Improving a minibinder against olivetolic acid cyclase

The target is olivetolic acid cyclase from Cannabis sativa: MAVKHLIVLKFKDEITEAQKEEFFKTYVNLVNIIPAMKDVYWGKDVTQKNKEEGYTHIVEVTFESVETIQDYIIHPAHVGFGDVYRSFWEKLLIFDYTPRK

The starting design is a minibinder of 78 residues: GEEEAVKKGIKLVDEIVDLREKNKDEDKIASYLKELAKIAPNSEKAFEKIKERLKEIDTKPANLLLAYVEDYVNGTVI

Computed backbone of the complex, before any changes:
Amino acid sequence: MAVKHLIVLKFKDEITEAQKEEFFKTYVNLVNIIPAMKDVYWGKDVTQKNKEEGYTHIVEVTFESVETIQDYIIHPAHVGFGDVYRSFWEKLLIFDYTPRK
Amino acid sequence: GEEEAVKKGIKLVDEIVDLREKNKDEDKIASYLKELAKIAPNSEKAFEKIKERLKEIDTKPANLLLAYVEDYVNGTVI
């Protein structure tokens, strides 16, 4: 069963738009390195209905299963991404769910 | 038991920090992270001792691993 790894994030105030673009470009490129990752999309909140919490961006990754998420989490490229970019975000909300119609 | 989880957790973080300082053995680091993932979220004592050990080492690799372990236990690894 496919699983969606959904990340809602707030960047720290000092992070520039250019830095955010670098962040997402680098993150998206992980799909070319980490076999577990399928179909990465990201975007900025366009309706801003939850502005009080400060979240502004969303990332969605497709995995074949919960087990393959673990392969991604421990993958050296993912760990390395965290080493460089962990300081960019203030907070995250993460949902892993199986899409239903 | 819990004492064994503490000992294994400490050994794992010491090994990971050492390998990262050498910039080598990414596959071995991934294997050790997999083992650490079975320990840190499942034993409060082991988690606290792991954090204590990494703060003691206080090198760049140790502090990066500390952040990773805290995020993993809290469910906030991106």
């Amino acid at each position: 069963m496919a699983v969606k790894h959904l990340i809602v994030l707030k960047f720290k105030d000092e992070i520039t738009e250019a830095q955010k673009e670098e962040f997402f470009k680098t993150y998206v490129n992980l799909v070319n390195i980490i076999p577990a990752m399928k179909d990465v999309y990201w975007g900025k909140d366009v309706t801003q209905k939850n502005k009080e919490e400060g979240y502004t961006h969303i990332v969605e990754v497709t995995f074949e299963s919960v087990e393959t998420i673990q392969d991604y989490i421990i993958h050296p490229a993912h760990v390395g991404f965290g080493d460089v970019y962990r300081s960019f975000w203030e907070k995250l909300l993460i949902f892993d769910y199986t899409p239903r119609k | 038991g819990e004492e064994e989880a503490v000992k294994k957790g400490i050994k794992l973080v010491d090994e990971i920090v050492d390998l990262r300082e050498k910039n080598k053995d990414e596959d071995k680091i991934a294997s050790y992270l997999k083992e650490l993932a079975k320990i840190a979220p499942n034993s409060e004592k082991a988690f606290e001792k792991i954090k204590e050990r990494l703060k003691e080492i206080d090198t760049k690799p140790a502090n990066l691993l500390l952040a990773y372990v805290e995020d993993y236990v809290n469910g906030t690894v991106i």

All structures and binding effects described here are computed rather than measured.

The modeled complex suggests that p.Gly75Met and p.Ile78His, made together in the starting design, loosen binding. The binder's terminal Ile78 originally rests among target Ile7, Phe23, Phe81, Trp89 and Leu92, with backbone hydrogen bonds to target His5 and Tyr72. The more polar His78 finds no lasting partner. Met75, replacing a loop glycine that only grazes target Ile94, lies against target Val66, Ile69, Gln70 and Ile73, and the binder shifts position. These new contacts apparently cannot make up for the lost anchor, although the two substitutions are not separated. The starting design remains the current lead.

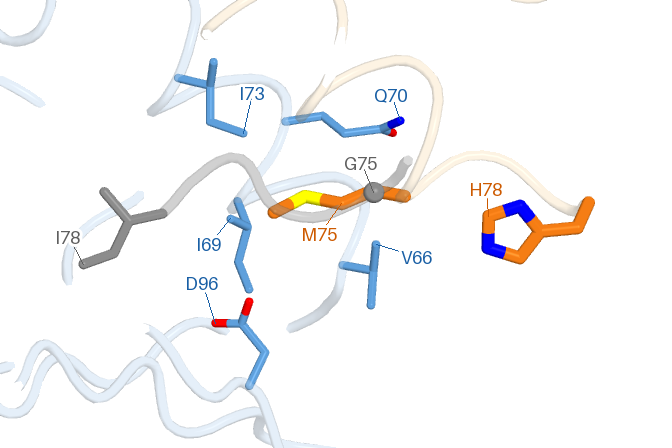
The substitutions p.Gly75Met and p.Ile78His near target Val66, Ile69, Gln70 and Ile73, with the old binder overlaid on the new pose, old side chains gray, new ones orange and target residues blue. Throughout, dashed lines are the polar contacts of just the one model drawn; the text counts only contacts that most of the models share.

If p.Thr76Glu is introduced into the binder, binding is predicted to weaken. Thr76, in the terminal loop, only brushes target Leu92 and Ile94. Glutamate brushes these and Trp89, while binder Ile78 loses its packing against Leu92. A charge is probably unwelcome beside this hydrophobic surface.

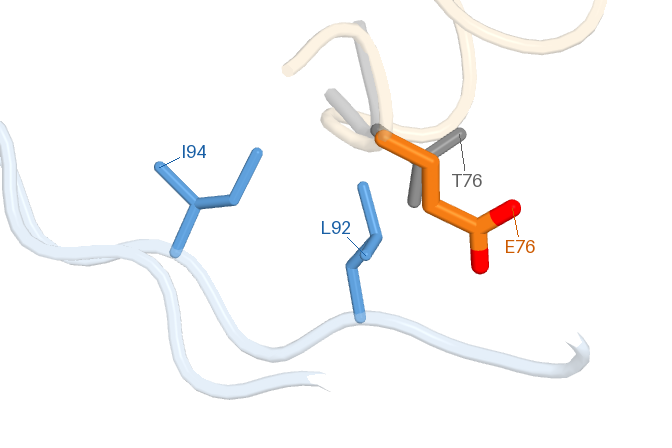
The substitution p.Thr76Glu beside target Leu92 and Ile94.

If p.Arg20Tyr is made, the binder is expected to bind far worse. Arg20, in the binder's first helix, forms a salt bridge with target Asp83. Tyrosine is large and can form hydrogen bonds, but it has no positive charge, and the mutant cannot be placed reliably on the target.

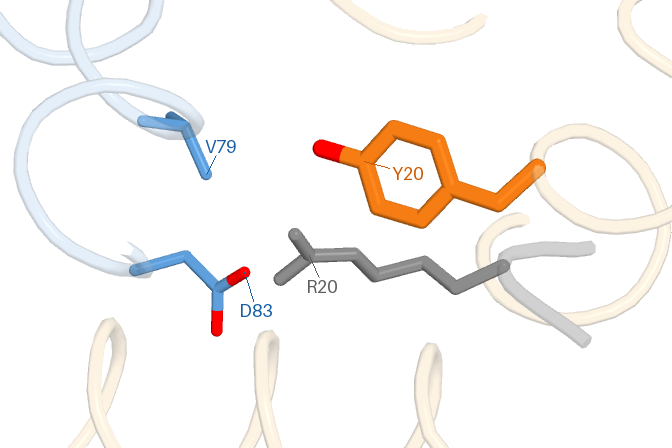
The substitution p.Arg20Tyr with target Val79 and Asp83.

Modeling suggests that p.Arg20Ile greatly loosens binding relative to the current lead. Isoleucine cannot pair with target Asp83 either, and the binding mode is again uncertain. Since an aromatic and an aliphatic replacement both do badly, the charge and reach of arginine are likely what matter.

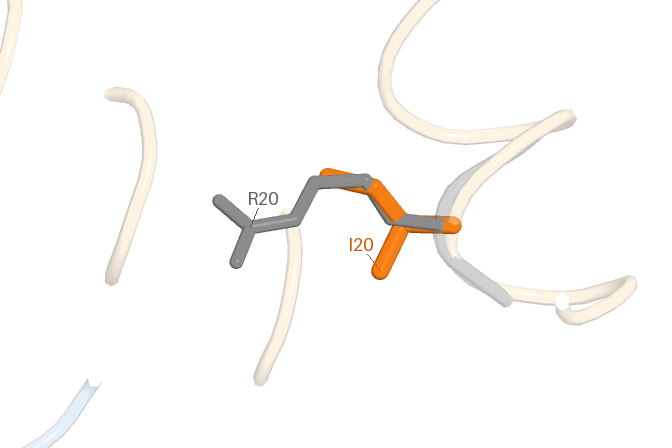
The substitution p.Arg20Ile, with the old binder overlaid on the new pose and no target residue near enough to draw.

If p.Asp71Gln is introduced, predicted binding weakens. Asp71, in the binder's fourth helix, lies against target Arg86 and forms a salt bridge with it. Glutamine keeps polarity but gives up the negative charge, a plausible cause of the loss, though this complex is too uncertain for new contacts to be assigned.

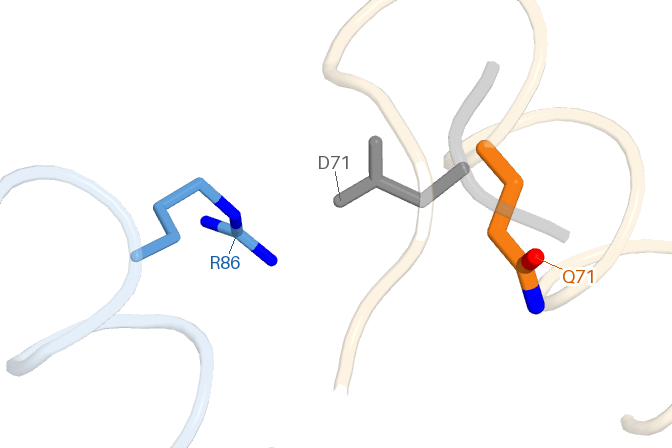
The substitution p.Asp71Gln next to target Arg86.

With p.Ile78Trp, the binder is predicted to bind worse. Isoleucine fits among the target's aromatic and aliphatic side chains, whereas the tryptophan mutant has no dependable placement. Hydrophobicity alone seems insufficient here, and the broad, rigid indole may be too large for the pocket.

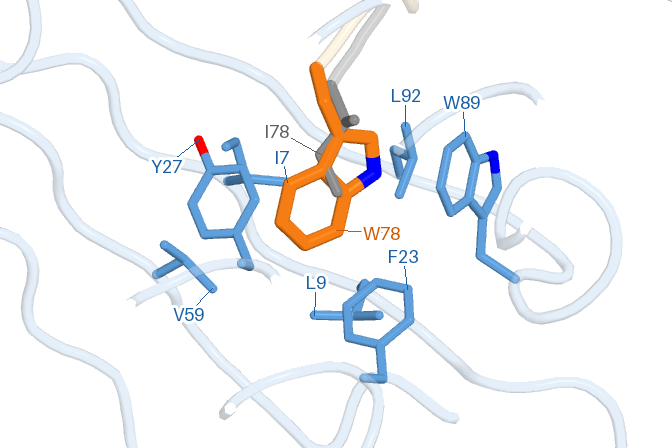
The substitution p.Ile78Trp among target Ile7, Phe23, Tyr27, Trp89 and Leu92.

The model suggests that combining p.Asp71Met with p.Thr76Glu loosens binding severely. Methionine removes the charge that pairs with target Arg86, and glutamate adds one where threonine skims target Leu92 and Ile94. No trustworthy arrangement emerges. The penalties may accumulate, but methionine is not examined alone.

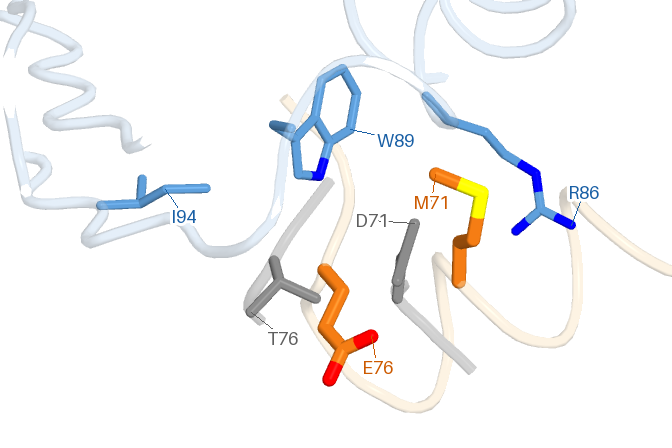
The substitutions p.Asp71Met and p.Thr76Glu with target Arg86, Trp89 and Ile94.

If p.Gly9Ala and p.Ala30Ser are introduced together, binding is expected to improve slightly. In the binder's second helix, Ala30 packs against target Ile74, and Ser30 instead forms a hydrogen bond to that residue's backbone. Binder position 9 has no persistent target contact before or after, though alanine generally stabilizes a helix better than glycine. Either substitution could contribute, and both enter the current lead.

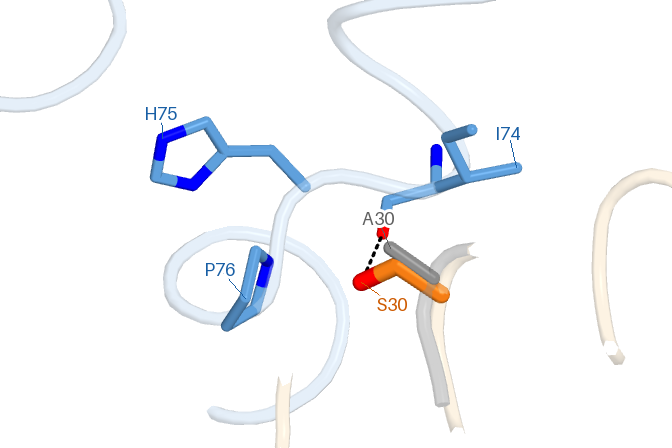
The substitution p.Ala30Ser beside target Ile74, His75 and Pro76.

If p.Leu64Lys is made, the binder is predicted to bind worse. Leu64, in the fourth helix, rests against target Asp83. Lysine might seem a natural partner for that acid, yet the mutant has no well-defined position on the target. Binder Arg20 already pairs with Asp83, so another positive charge may compete with it while sacrificing the leucine's packing.

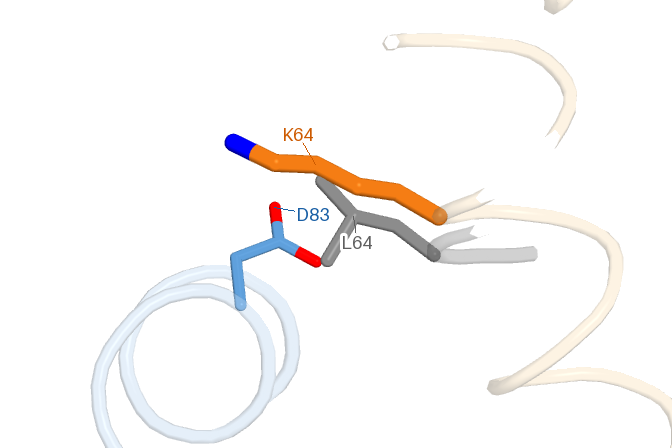
The substitution p.Leu64Lys near target Asp83.

The modeled complex suggests that p.Lys34Ile loosens binding compared with the current lead. Both side chains pack from the second helix against target Ile74. However, binder Ser30 loses its hydrogen bond to the Ile74 backbone and leans on target Pro76, while binder Tyr68 gains contact with target Val79. The added packing appears not to repay the lost bond.

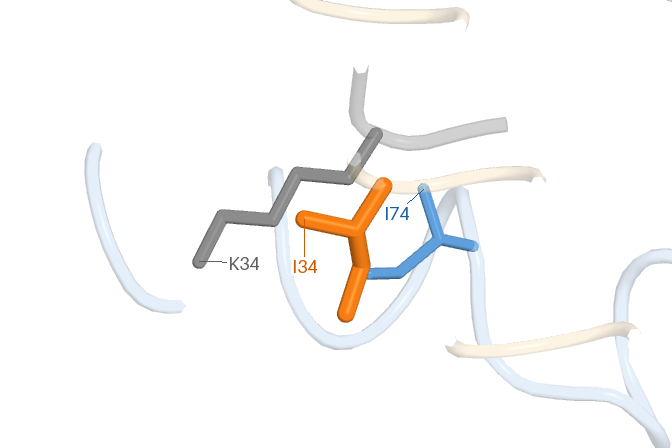
The substitution p.Lys34Ile against target Ile74.

If p.Ile78Leu is introduced, predicted binding stays about the same. Leucine preserves the backbone hydrogen bonds to target His5 and Tyr72 and the packing against Phe23, Trp89 and Leu92, exchanging target Ile7 and Phe81 for Tyr27. The pocket seems to accept another aliphatic side chain of equal size. The current lead keeps Ile78.

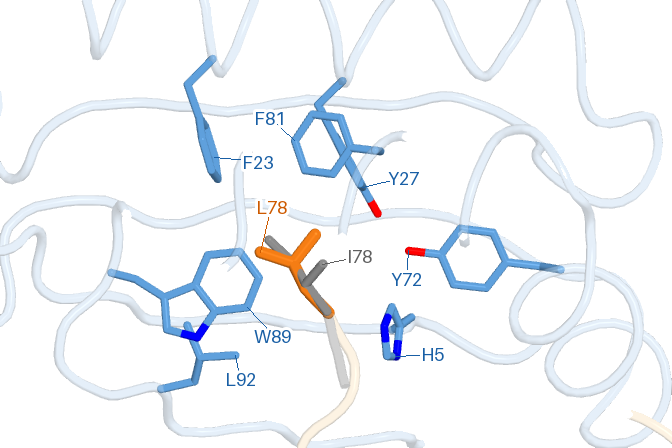
The substitution p.Ile78Leu among target His5, Phe23, Tyr27, Tyr72, Phe81, Trp89 and Leu92.

With p.Ala67Leu, the binder is expected to bind slightly better. Ala67, in the fourth helix, makes no consistent contact with the target, but the longer leucine reaches target Arg86, the partner of binder Asp71. An arginine offers a hydrocarbon stem as well as a charge, and packing against it may explain the small gain. Leu67 is carried forward.

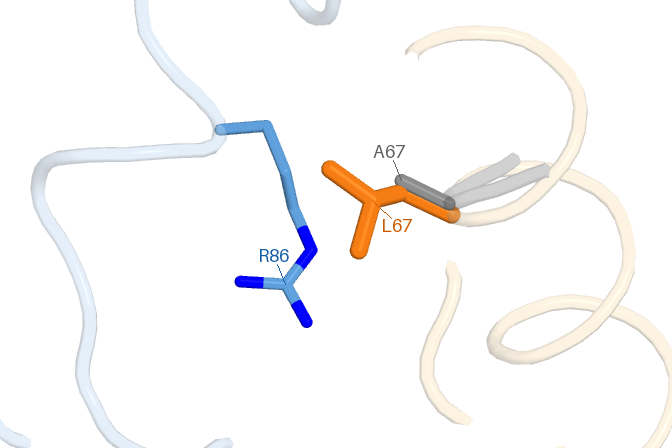
The substitution p.Ala67Leu beside target Arg86.

Modeling suggests that p.Val77Gln together with p.Ile78Val leaves binding essentially unchanged. Binder residue 77 lies against target Ile73 in either form. The smaller Val78 packs against only target Tyr27 and Trp89, but adds a backbone hydrogen bond to Tyr27 while retaining those to target His5 and Tyr72. The new bond may offset the reduced packing. Neither substitution is retained.

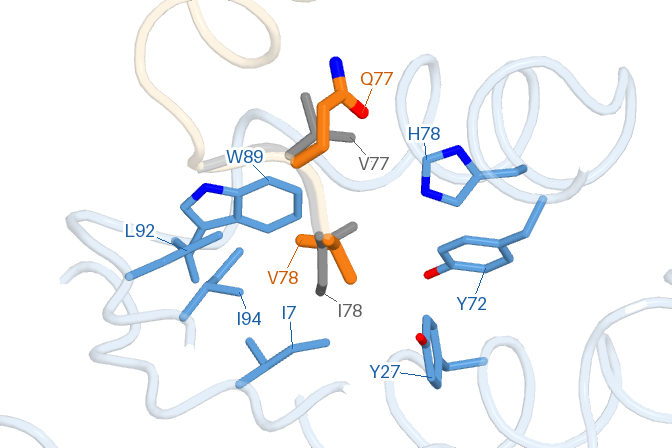
The substitutions p.Val77Gln and p.Ile78Val with target Ile7, Tyr27, Tyr72, Trp89 and Leu92.

If p.Ala37Leu is introduced, binding is predicted to improve greatly. The direct contacts hardly explain this, since Ala37, in the second helix, just grazes target Gln70, and Leu37 just grazes target Ile73 and Ile74. Elsewhere, binder Tyr68 gains a hydrogen bond to target His78 and packs against His78 and Val79, while binder Leu67 loses contact with target Arg86. The larger residue may act indirectly, adjusting how the binder's helices sit so that Tyr68 fits more closely. This mutant becomes the current lead.

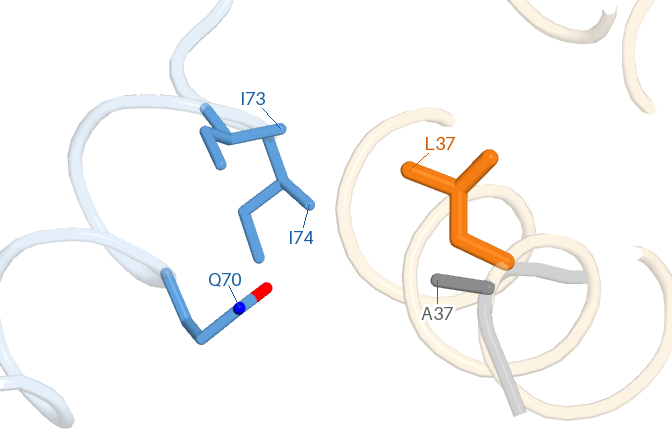
The substitution p.Ala37Leu near target Gln70, Ile73 and Ile74.

If p.Asp71Gln is made in this new background, the binder is again expected to bind worse. Gln71 still packs against target Arg86, but a hydrogen bond replaces the salt bridge. Binder Leu67 regains contact with Arg86, yet binder Arg20 loses its salt bridge to target Asp83, and binder Ile78 its contact with target Leu92. A neutral amide thus seems a poor substitute for the carboxylate, and Asp71 stays.

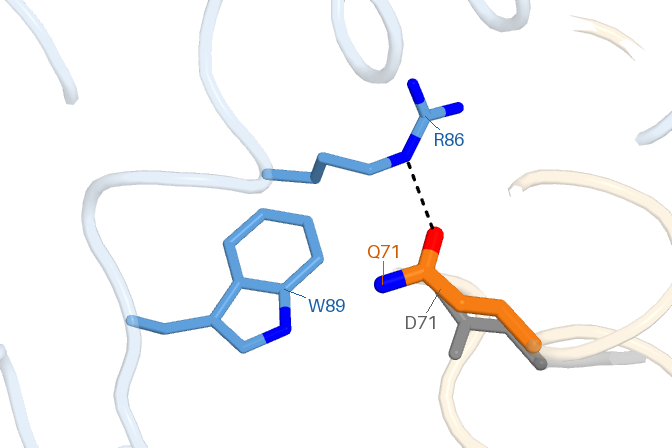
The substitution p.Asp71Gln with target Arg86 and Trp89.

The modeled complex suggests that p.Leu64Phe does not appreciably change binding. Phenylalanine rests against target Asp83 just as leucine does and gains no new partner. Taken with the lysine mutant, this implies that the position suits a nonpolar side chain but does not reward extra bulk. Leu64 is kept.

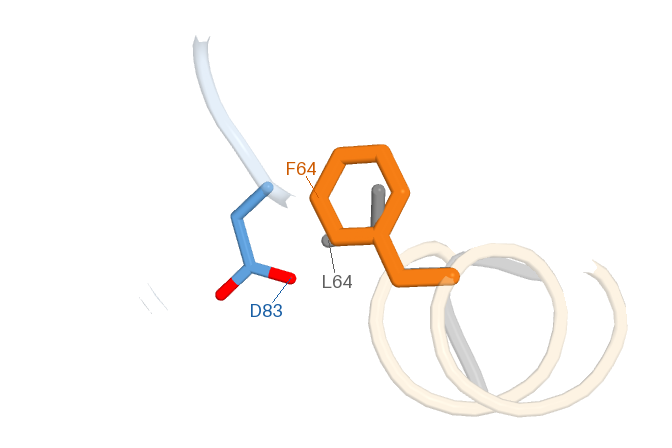
The substitution p.Leu64Phe against target Asp83.

The best design overall carries p.Gly9Ala, p.Ala30Ser, p.Ala37Leu and p.Ala67Leu. It has a confidently modeled interface and is predicted to bind far better than the starting design. Its sequence is: GEEEAVKKAIKLVDEIVDLREKNKDEDKISSYLKELLKIAPNSEKAFEKIKERLKEIDTKPANLLLLYVEDYVNGTVI

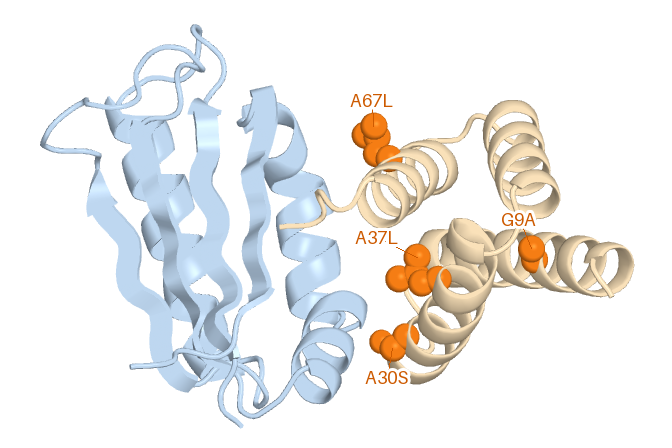
The whole final complex, with the target pale blue, the binder pale orange and the side chains that differ from the start as orange spheres.

Against this target, the predictions favor a binder that combines a hydrophobic anchor with complementary charges. The anchor is a medium-sized aliphatic residue at binder position 78, such as isoleucine or leucine, seated near target Phe23, Trp89 and Leu92 with backbone hydrogen bonds to target His5 and Tyr72. The charges are binder Arg20 opposite target Asp83 and binder Asp71 opposite target Arg86, supported by leucine or phenylalanine at binder position 64.

Along the target surface from Ile73 to Val79, the favored design uses packing from binder Glu26, Leu33, Lys34 and Tyr72, and hydrogen bonds from binder Ser30 and Tyr68. Leucine at binder position 37 brings the largest predicted gain despite little direct contact, while Leu67 and the pairing of Ala9 with Ser30 bring small ones. The predictions argue against removing either salt bridge, placing lysine at binder position 64, isoleucine at 34 or glutamate at 76, and enlarging the anchor to tryptophan.